# Swaps in an antibody Fv against a bacterial resolvase-like protein

The target was a bacterial resolvase-like protein: MDAQFWMVIRMMIGYARVSTQDQNLDLQTEALTRAGCEKIYEDKISGVRVERPGLTRALEMLREGDTLVVWKLDRLGRSVKQLVDMVGELHKQGIQFKSLTDAIDTGTPAGVSFFM

The starting Fv, with its heavy chain (HC) and light chain (LC) each numbered sequentially, was: VH: QVQLVQSGAEVKKPGASVKVSCKASGYLFSFFDITWVRQAPGQGLEWMGWISGSNGDTNYAQRLQGRVTMTTDTSTSTAYMELRSLRSDDTAVYYCARGLPPFFPDDTGGLDPWGQGTLVTVSS VL: DIQMTQSPSSLSASVGDRVTITCRASQSIYNSLNWYQQKPGKAPKLLISAASRLQSGVPSRFSGSGSGTDFTLTISSLQPDDFATYYCQQNDDGIYTFGQGTKLEIK

All structures and changes in binding were computed, and none was checked by experiment.

## The heavy-chain loops and CDR-L3

In trial 1, HC P105D/D107S in CDR-H3 was predicted to be a better binder than the start, and it became the working design. HC S107 hydrogen-bonded to target R52, replacing the aspartate's packing and salt bridge, while HC position 105 only grazed target Q82 before and after. Elsewhere, HC L28 gained contact with target L59. A charge at HC position 107 thus appeared dispensable, although neither swap could be credited alone.

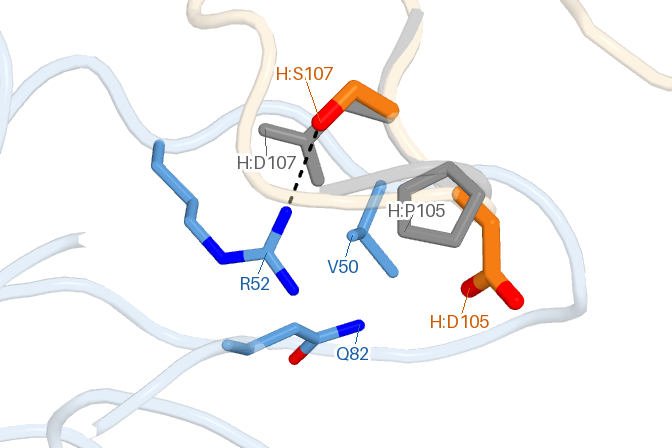
HC P105D/D107S near target V50, R52 and Q82, with old side chains in gray, new ones in orange and target residues in blue. Each close-up shows one of several predicted models, with close polar atoms joined by dashes; only those that persist from model to model count as bonds in the text.

Incorporating HC F32R/D105F in trial 2 was predicted to reduce affinity sharply, and the working design was kept. HC F32 in CDR-H1 had rested against target helix residues T56 and L59, whereas HC D105 had only brushed target Q82. The variant could not be placed reliably on the target. A charge beside target L59 was a plausible cause, but the swaps were not tested separately.

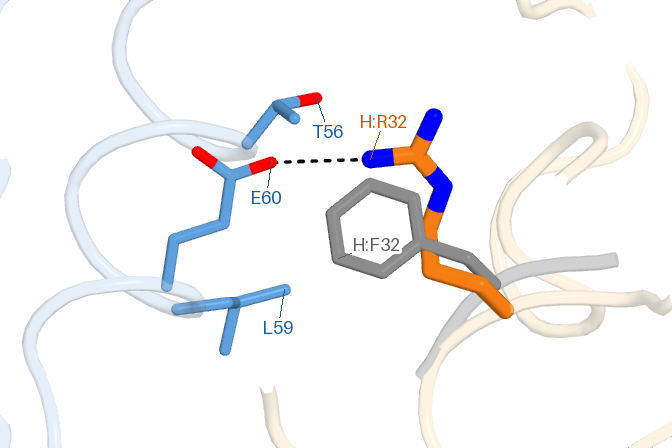
HC F32R with target T56, L59 and E60.

The HC L28R/F104I variant of trial 3 showed far poorer predicted binding. HC L28 in CDR-H1 had lain against target L59, L62 and I95, and HC F104 in CDR-H3 against target R52, L55 and M86. No dependable binding mode emerged. Charging one hydrophobic contact and removing the ring from another could each have contributed.

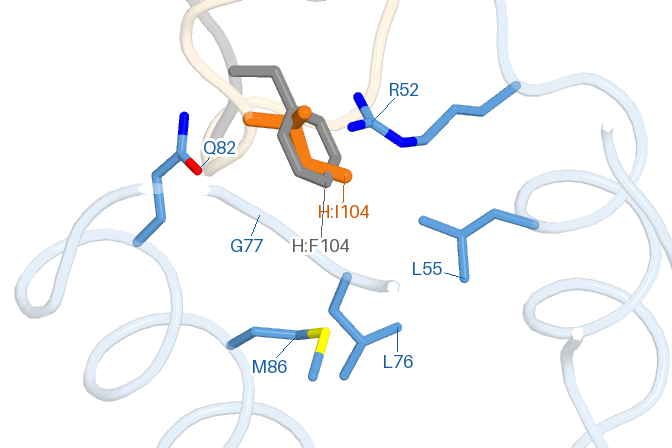
HC F104I with target R52, L55, L76, G77, Q82 and M86.

Against the target, the HC Y27P/L28G variant of trial 4 was modelled to perform far worse than the working design. It removed the HC Y27 ring that had met target E60 and the leucine that had covered target L59, L62 and I95. Its position on the target was uncertain. Proline restricts a backbone and glycine loosens it, so CDR-H1 may also have changed shape.

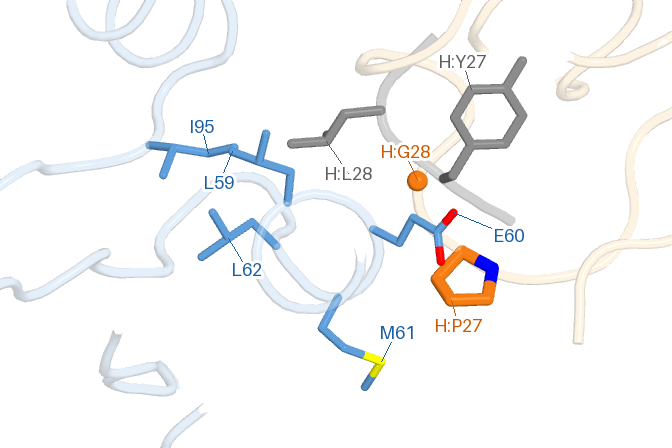
HC Y27P/L28G with target L59, E60, M61, L62 and I95.

In trial 5, HC D106T with LC D92N was computed to be a much worse binder. HC D106 in CDR-H3 had formed a salt bridge with target R52 and a backbone hydrogen bond with target V50, while LC D92 in CDR-L3 had paired with target R49. No reliable complex was obtained, but neutralizing both acids probably weakened the match to this arginine-bearing target loop.

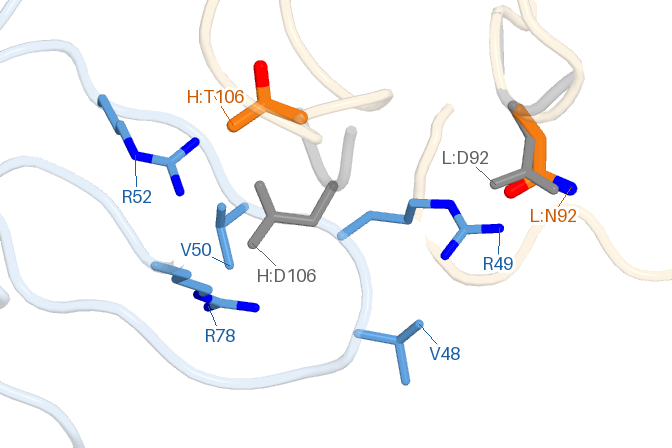
HC D106T and LC D92N, laid onto the earlier design's pose, with target V48, R49, V50, R52 and R78.

Incorporating HC F31Q in trial 6 was expected to lower affinity greatly. This CDR-H1 phenylalanine had bridged target helices, touching L59, M86, E89 and L90. The variant had no well-defined placement. Because the swap stood alone, the loss could be assigned to this position, where a polar amide presumably suited the largely hydrophobic surface poorly.

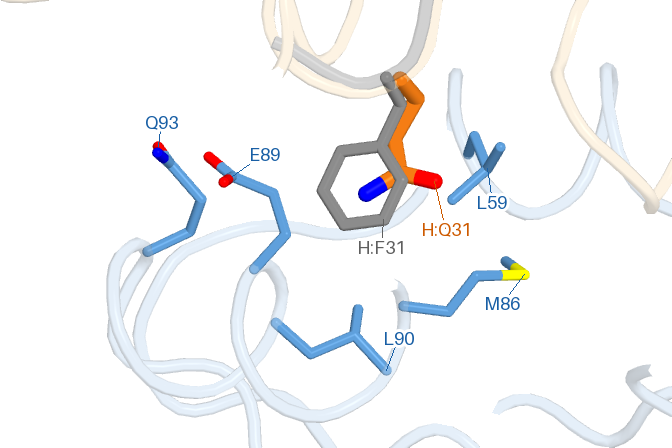
HC F31Q, laid onto the earlier design's pose, with target L59, M86, E89, L90 and Q93.

The HC L28A variant of trial 7 showed much poorer computed binding. Alanine scarcely reached target L59, losing the leucine's backbone hydrogen bond to it and its contacts with target L62 and I95. HC F31 also exchanged target M86 for I95. A nonpolar side chain therefore seemed insufficient at HC position 28 without the bulk to cover the patch.

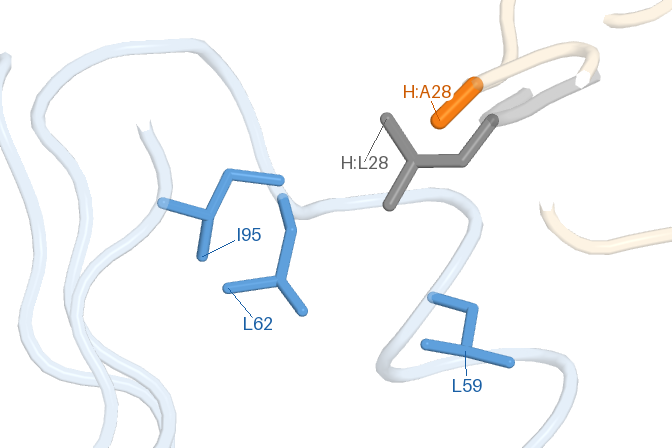
HC L28A with target L59, L62 and I95.

## CDR-H2 and the acidic face of a target helix

Against the target, the HC S54Y variant of trial 8 was predicted to outperform the working design, and it took over that role. The serine had hardly reached target E89. Tyrosine lay against target D85 and E89 and hydrogen-bonded to D85. Its greater length probably extended the interface, with the hydroxyl suiting the acidic surface.

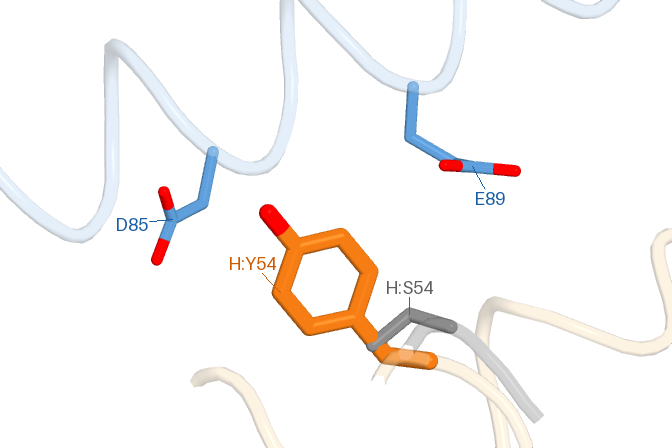
HC S54Y with target D85 and E89.

## CDR-L1 and CDR-H3

In trial 9, LC Y30D/N91D was predicted to be a worse binder and was not retained. LC Y30 in CDR-L1 had covered target V48 and R49, whereas the aspartate made no lasting contact. LC D91 in CDR-L3 and HC S107 gained backbone hydrogen bonds to target R49, while LC N31 lost its bond to that residue. The new polar contacts apparently did not make up for these losses.

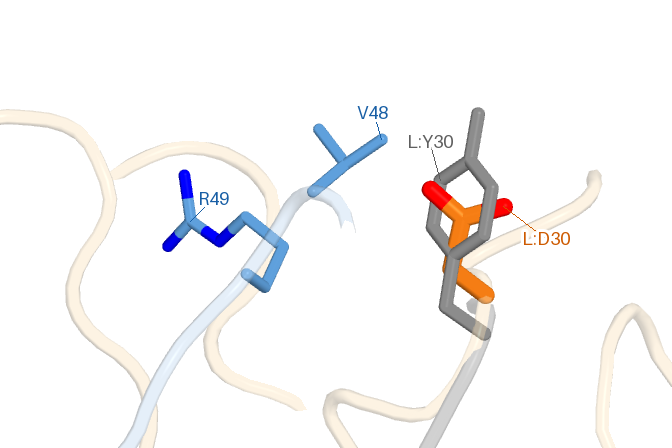
LC Y30D with target V48 and R49.

Incorporating HC D106I with LC Y30V in trial 10 was predicted to cut affinity substantially. The isoleucine touched target R52 but lacked the aspartate's salt bridge to it and backbone bond to target V50. The valine kept target R49 but lost V48. Other contacts changed too, including loss of the HC Y54 bond to target D85. Aliphatic packing seemed a poor replacement for the charged and aromatic contacts along this loop.

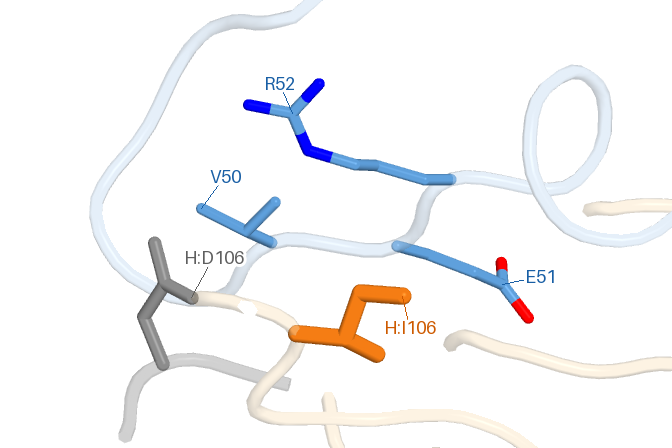
HC D106I with target V50, E51 and R52, the old binder laid onto the new pose.

The HC P102V/F104Y variant of trial 11 showed better predicted binding and became the working design. HC Y104 kept the ring's contacts with target R52, L55 and M86, added L76 and Q82, and hydrogen-bonded to the L76 backbone. The gain came despite lost hydrogen bonds from HC Y54 to target D85 and from HC S107 to target R52. The added hydroxyl was the likelier explanation, as HC position 102 made no persistent contact in either form, but removing proline could have helped by altering the loop.

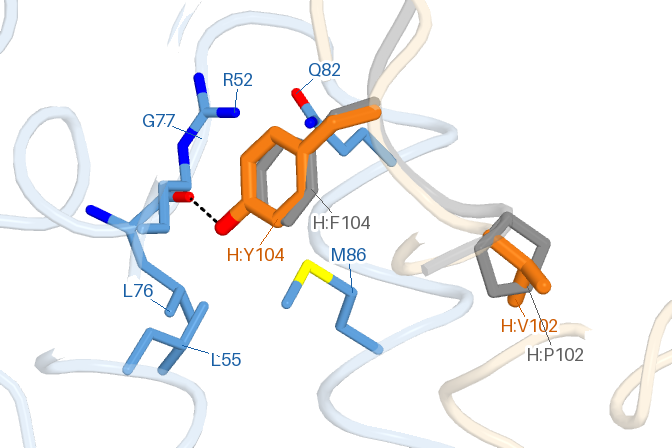
HC P102V/F104Y with target R52, L55, L76, G77, Q82 and M86.

## The target helices and the adjoining loop

Against the target, the HC F31I/Y54F variant of trial 12 was modelled to perform worse than the working design. HC I31 retained target L59 but lost M86, E89 and L90, and HC F54 retained target D85 but lost E89. HC Y27, F32 and Y104 also lost contacts. Together with trial 6, this suggested that HC position 31 needed a ring's reach as well as hydrophobicity, although the CDR-H2 swap may have shared the cost.

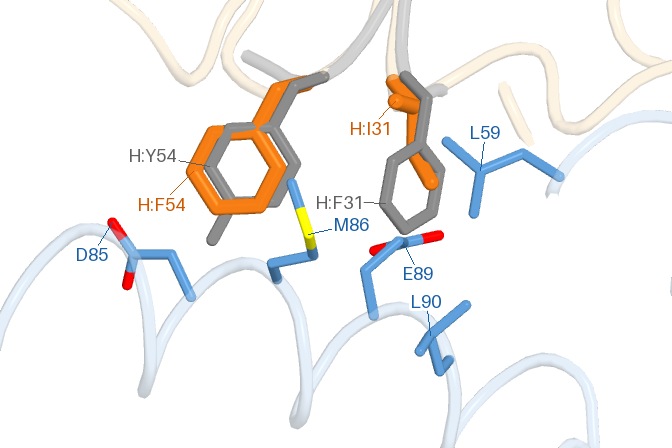
HC F31I/Y54F with target L59, D85, M86, E89 and L90.

In trial 13, HC S30K/R98H was computed to be a far worse binder. HC K30 in CDR-H1 replaced a hydrogen bond to target E89 with a salt bridge, but HC H98 at the base of CDR-H3 gave up the salt bridge to target E60. The Fv shifted, and HC V2 and Y27 lost target E60 as HC F32 gained it. The shorter, mostly neutral histidine may have released an anchor, or the lysine may have displaced the Fv.

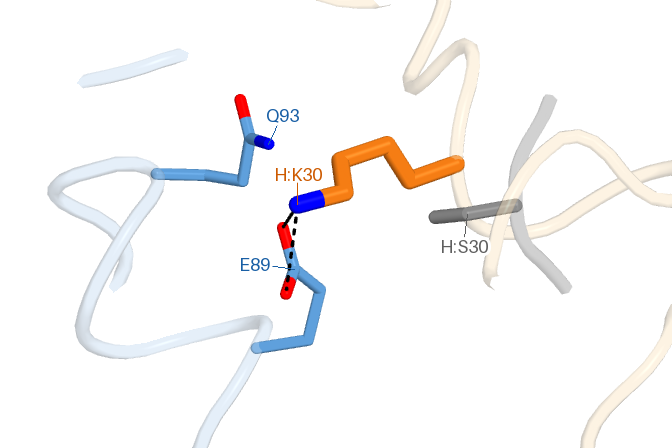
HC S30K with target E89 and Q93.

Incorporating HC D106I/T108K in trial 14 was expected to reduce affinity severely. Both original CDR-H3 residues had formed backbone-to-backbone hydrogen bonds with target V50. HC I106 merely skimmed target V48 and V50, with no salt bridge to R52, and HC K108 found no stable partner. Lysine may have been repelled by the nearby target arginines. Evidently, side-chain swaps could undo even backbone pairing.

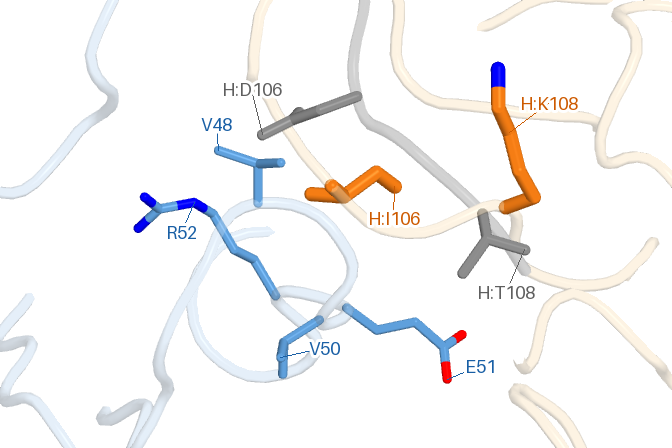
HC D106I/T108K with target V48, V50, E51 and R52, the old binder laid onto the new pose.

The HC Y27N variant of trial 15 showed poorer predicted binding. In place of the ring's contact with target E60, asparagine hydrogen-bonded to the backbones of target L59 and L62, and through its own backbone to target Q93. However, HC V2 lost target E60, HC L28 traded target I95 for E60, and HC F32 lost target L59. The disturbed packing probably outweighed the new bonds.

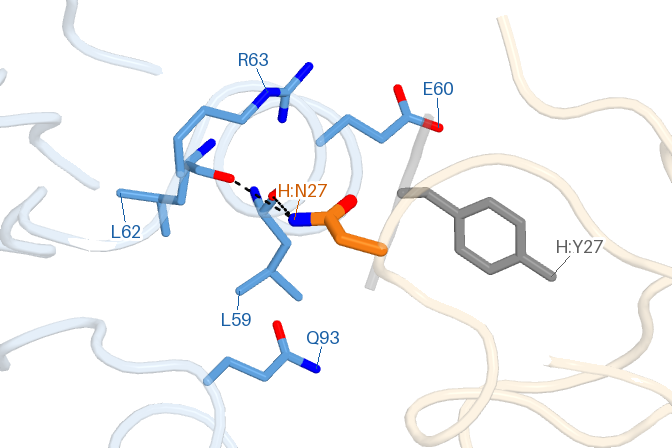
HC Y27N with target L59, E60, L62, R63 and Q93.

Against the target, the trial 16 variant, HC F103V with LC N31W, was predicted to perform far worse than the working design. Valine in CDR-H3 kept target M86 but lost the contact with target D85 and the backbone bond to target Q82. Tryptophan in CDR-L1 preserved the bond to the target R49 backbone and added packing against G47 and R49. Nearby, LC Y30 stopped packing against target R49, as did LC A50 and R53 against target E51. Either the missing HC ring or crowding on the LC side could have been responsible.

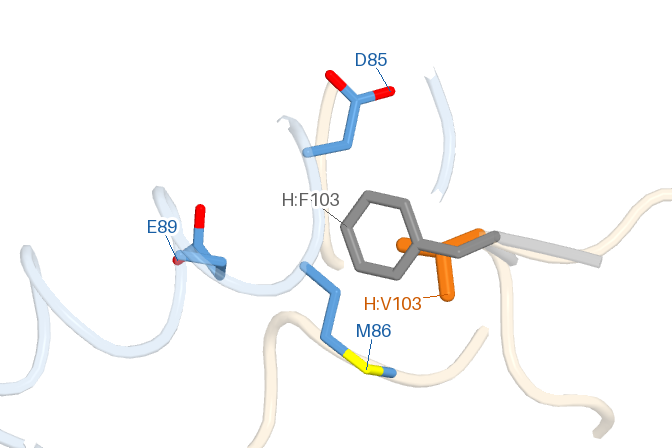
HC F103V with target D85, M86 and E89.

## The whole interface

The best design was that of trial 11, carrying HC S54Y/P102V/F104Y/P105D/D107S and an unchanged LC. It was predicted to bind far better than the start, with a confidently modelled interface.

Its sequence was: VH: QVQLVQSGAEVKKPGASVKVSCKASGYLFSFFDITWVRQAPGQGLEWMGWISGYNGDTNYAQRLQGRVTMTTDTSTSTAYMELRSLRSDDTAVYYCARGLPVFYDDSTGGLDPWGQGTLVTVSS VL: DIQMTQSPSSLSASVGDRVTITCRASQSIYNSLNWYQQKPGKAPKLLISAASRLQSGVPSRFSGSGSGTDFTLTISSLQPDDFATYYCQQNDDGIYTFGQGTKLEIK

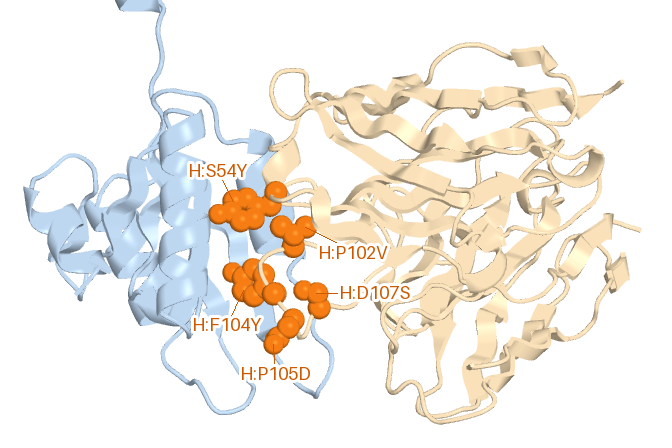
The whole final complex, with the target in pale blue, the binder in pale orange and side chains that differ from the start as orange spheres.

On the target helices, the predictions favored substantial hydrophobic side chains. The clearest cases were HC L28 against target L59 and I95, and HC F31 spanning target L59, M86 and L90. Tyrosine was preferred to asparagine at HC position 27 and to serine at HC position 54, both beside target acids. Paired swaps gave less direct support for rings at HC positions 32 and 103, and for HC Y104 reaching the target L76 backbone.

Along the target loop, the favored design kept HC D106 and T108 paired with the V50 backbone and LC Y30 over V48 and R49. It also matched charges, with HC D106 opposite target R52, LC D92 opposite target R49 and, on the helix, HC R98 opposite target E60. These assignments also rested on combined swaps. The predictions disfavored shrinking or charging the hydrophobic anchors, removing those salt bridges, and trading aromatic packing for extra hydrogen bonds.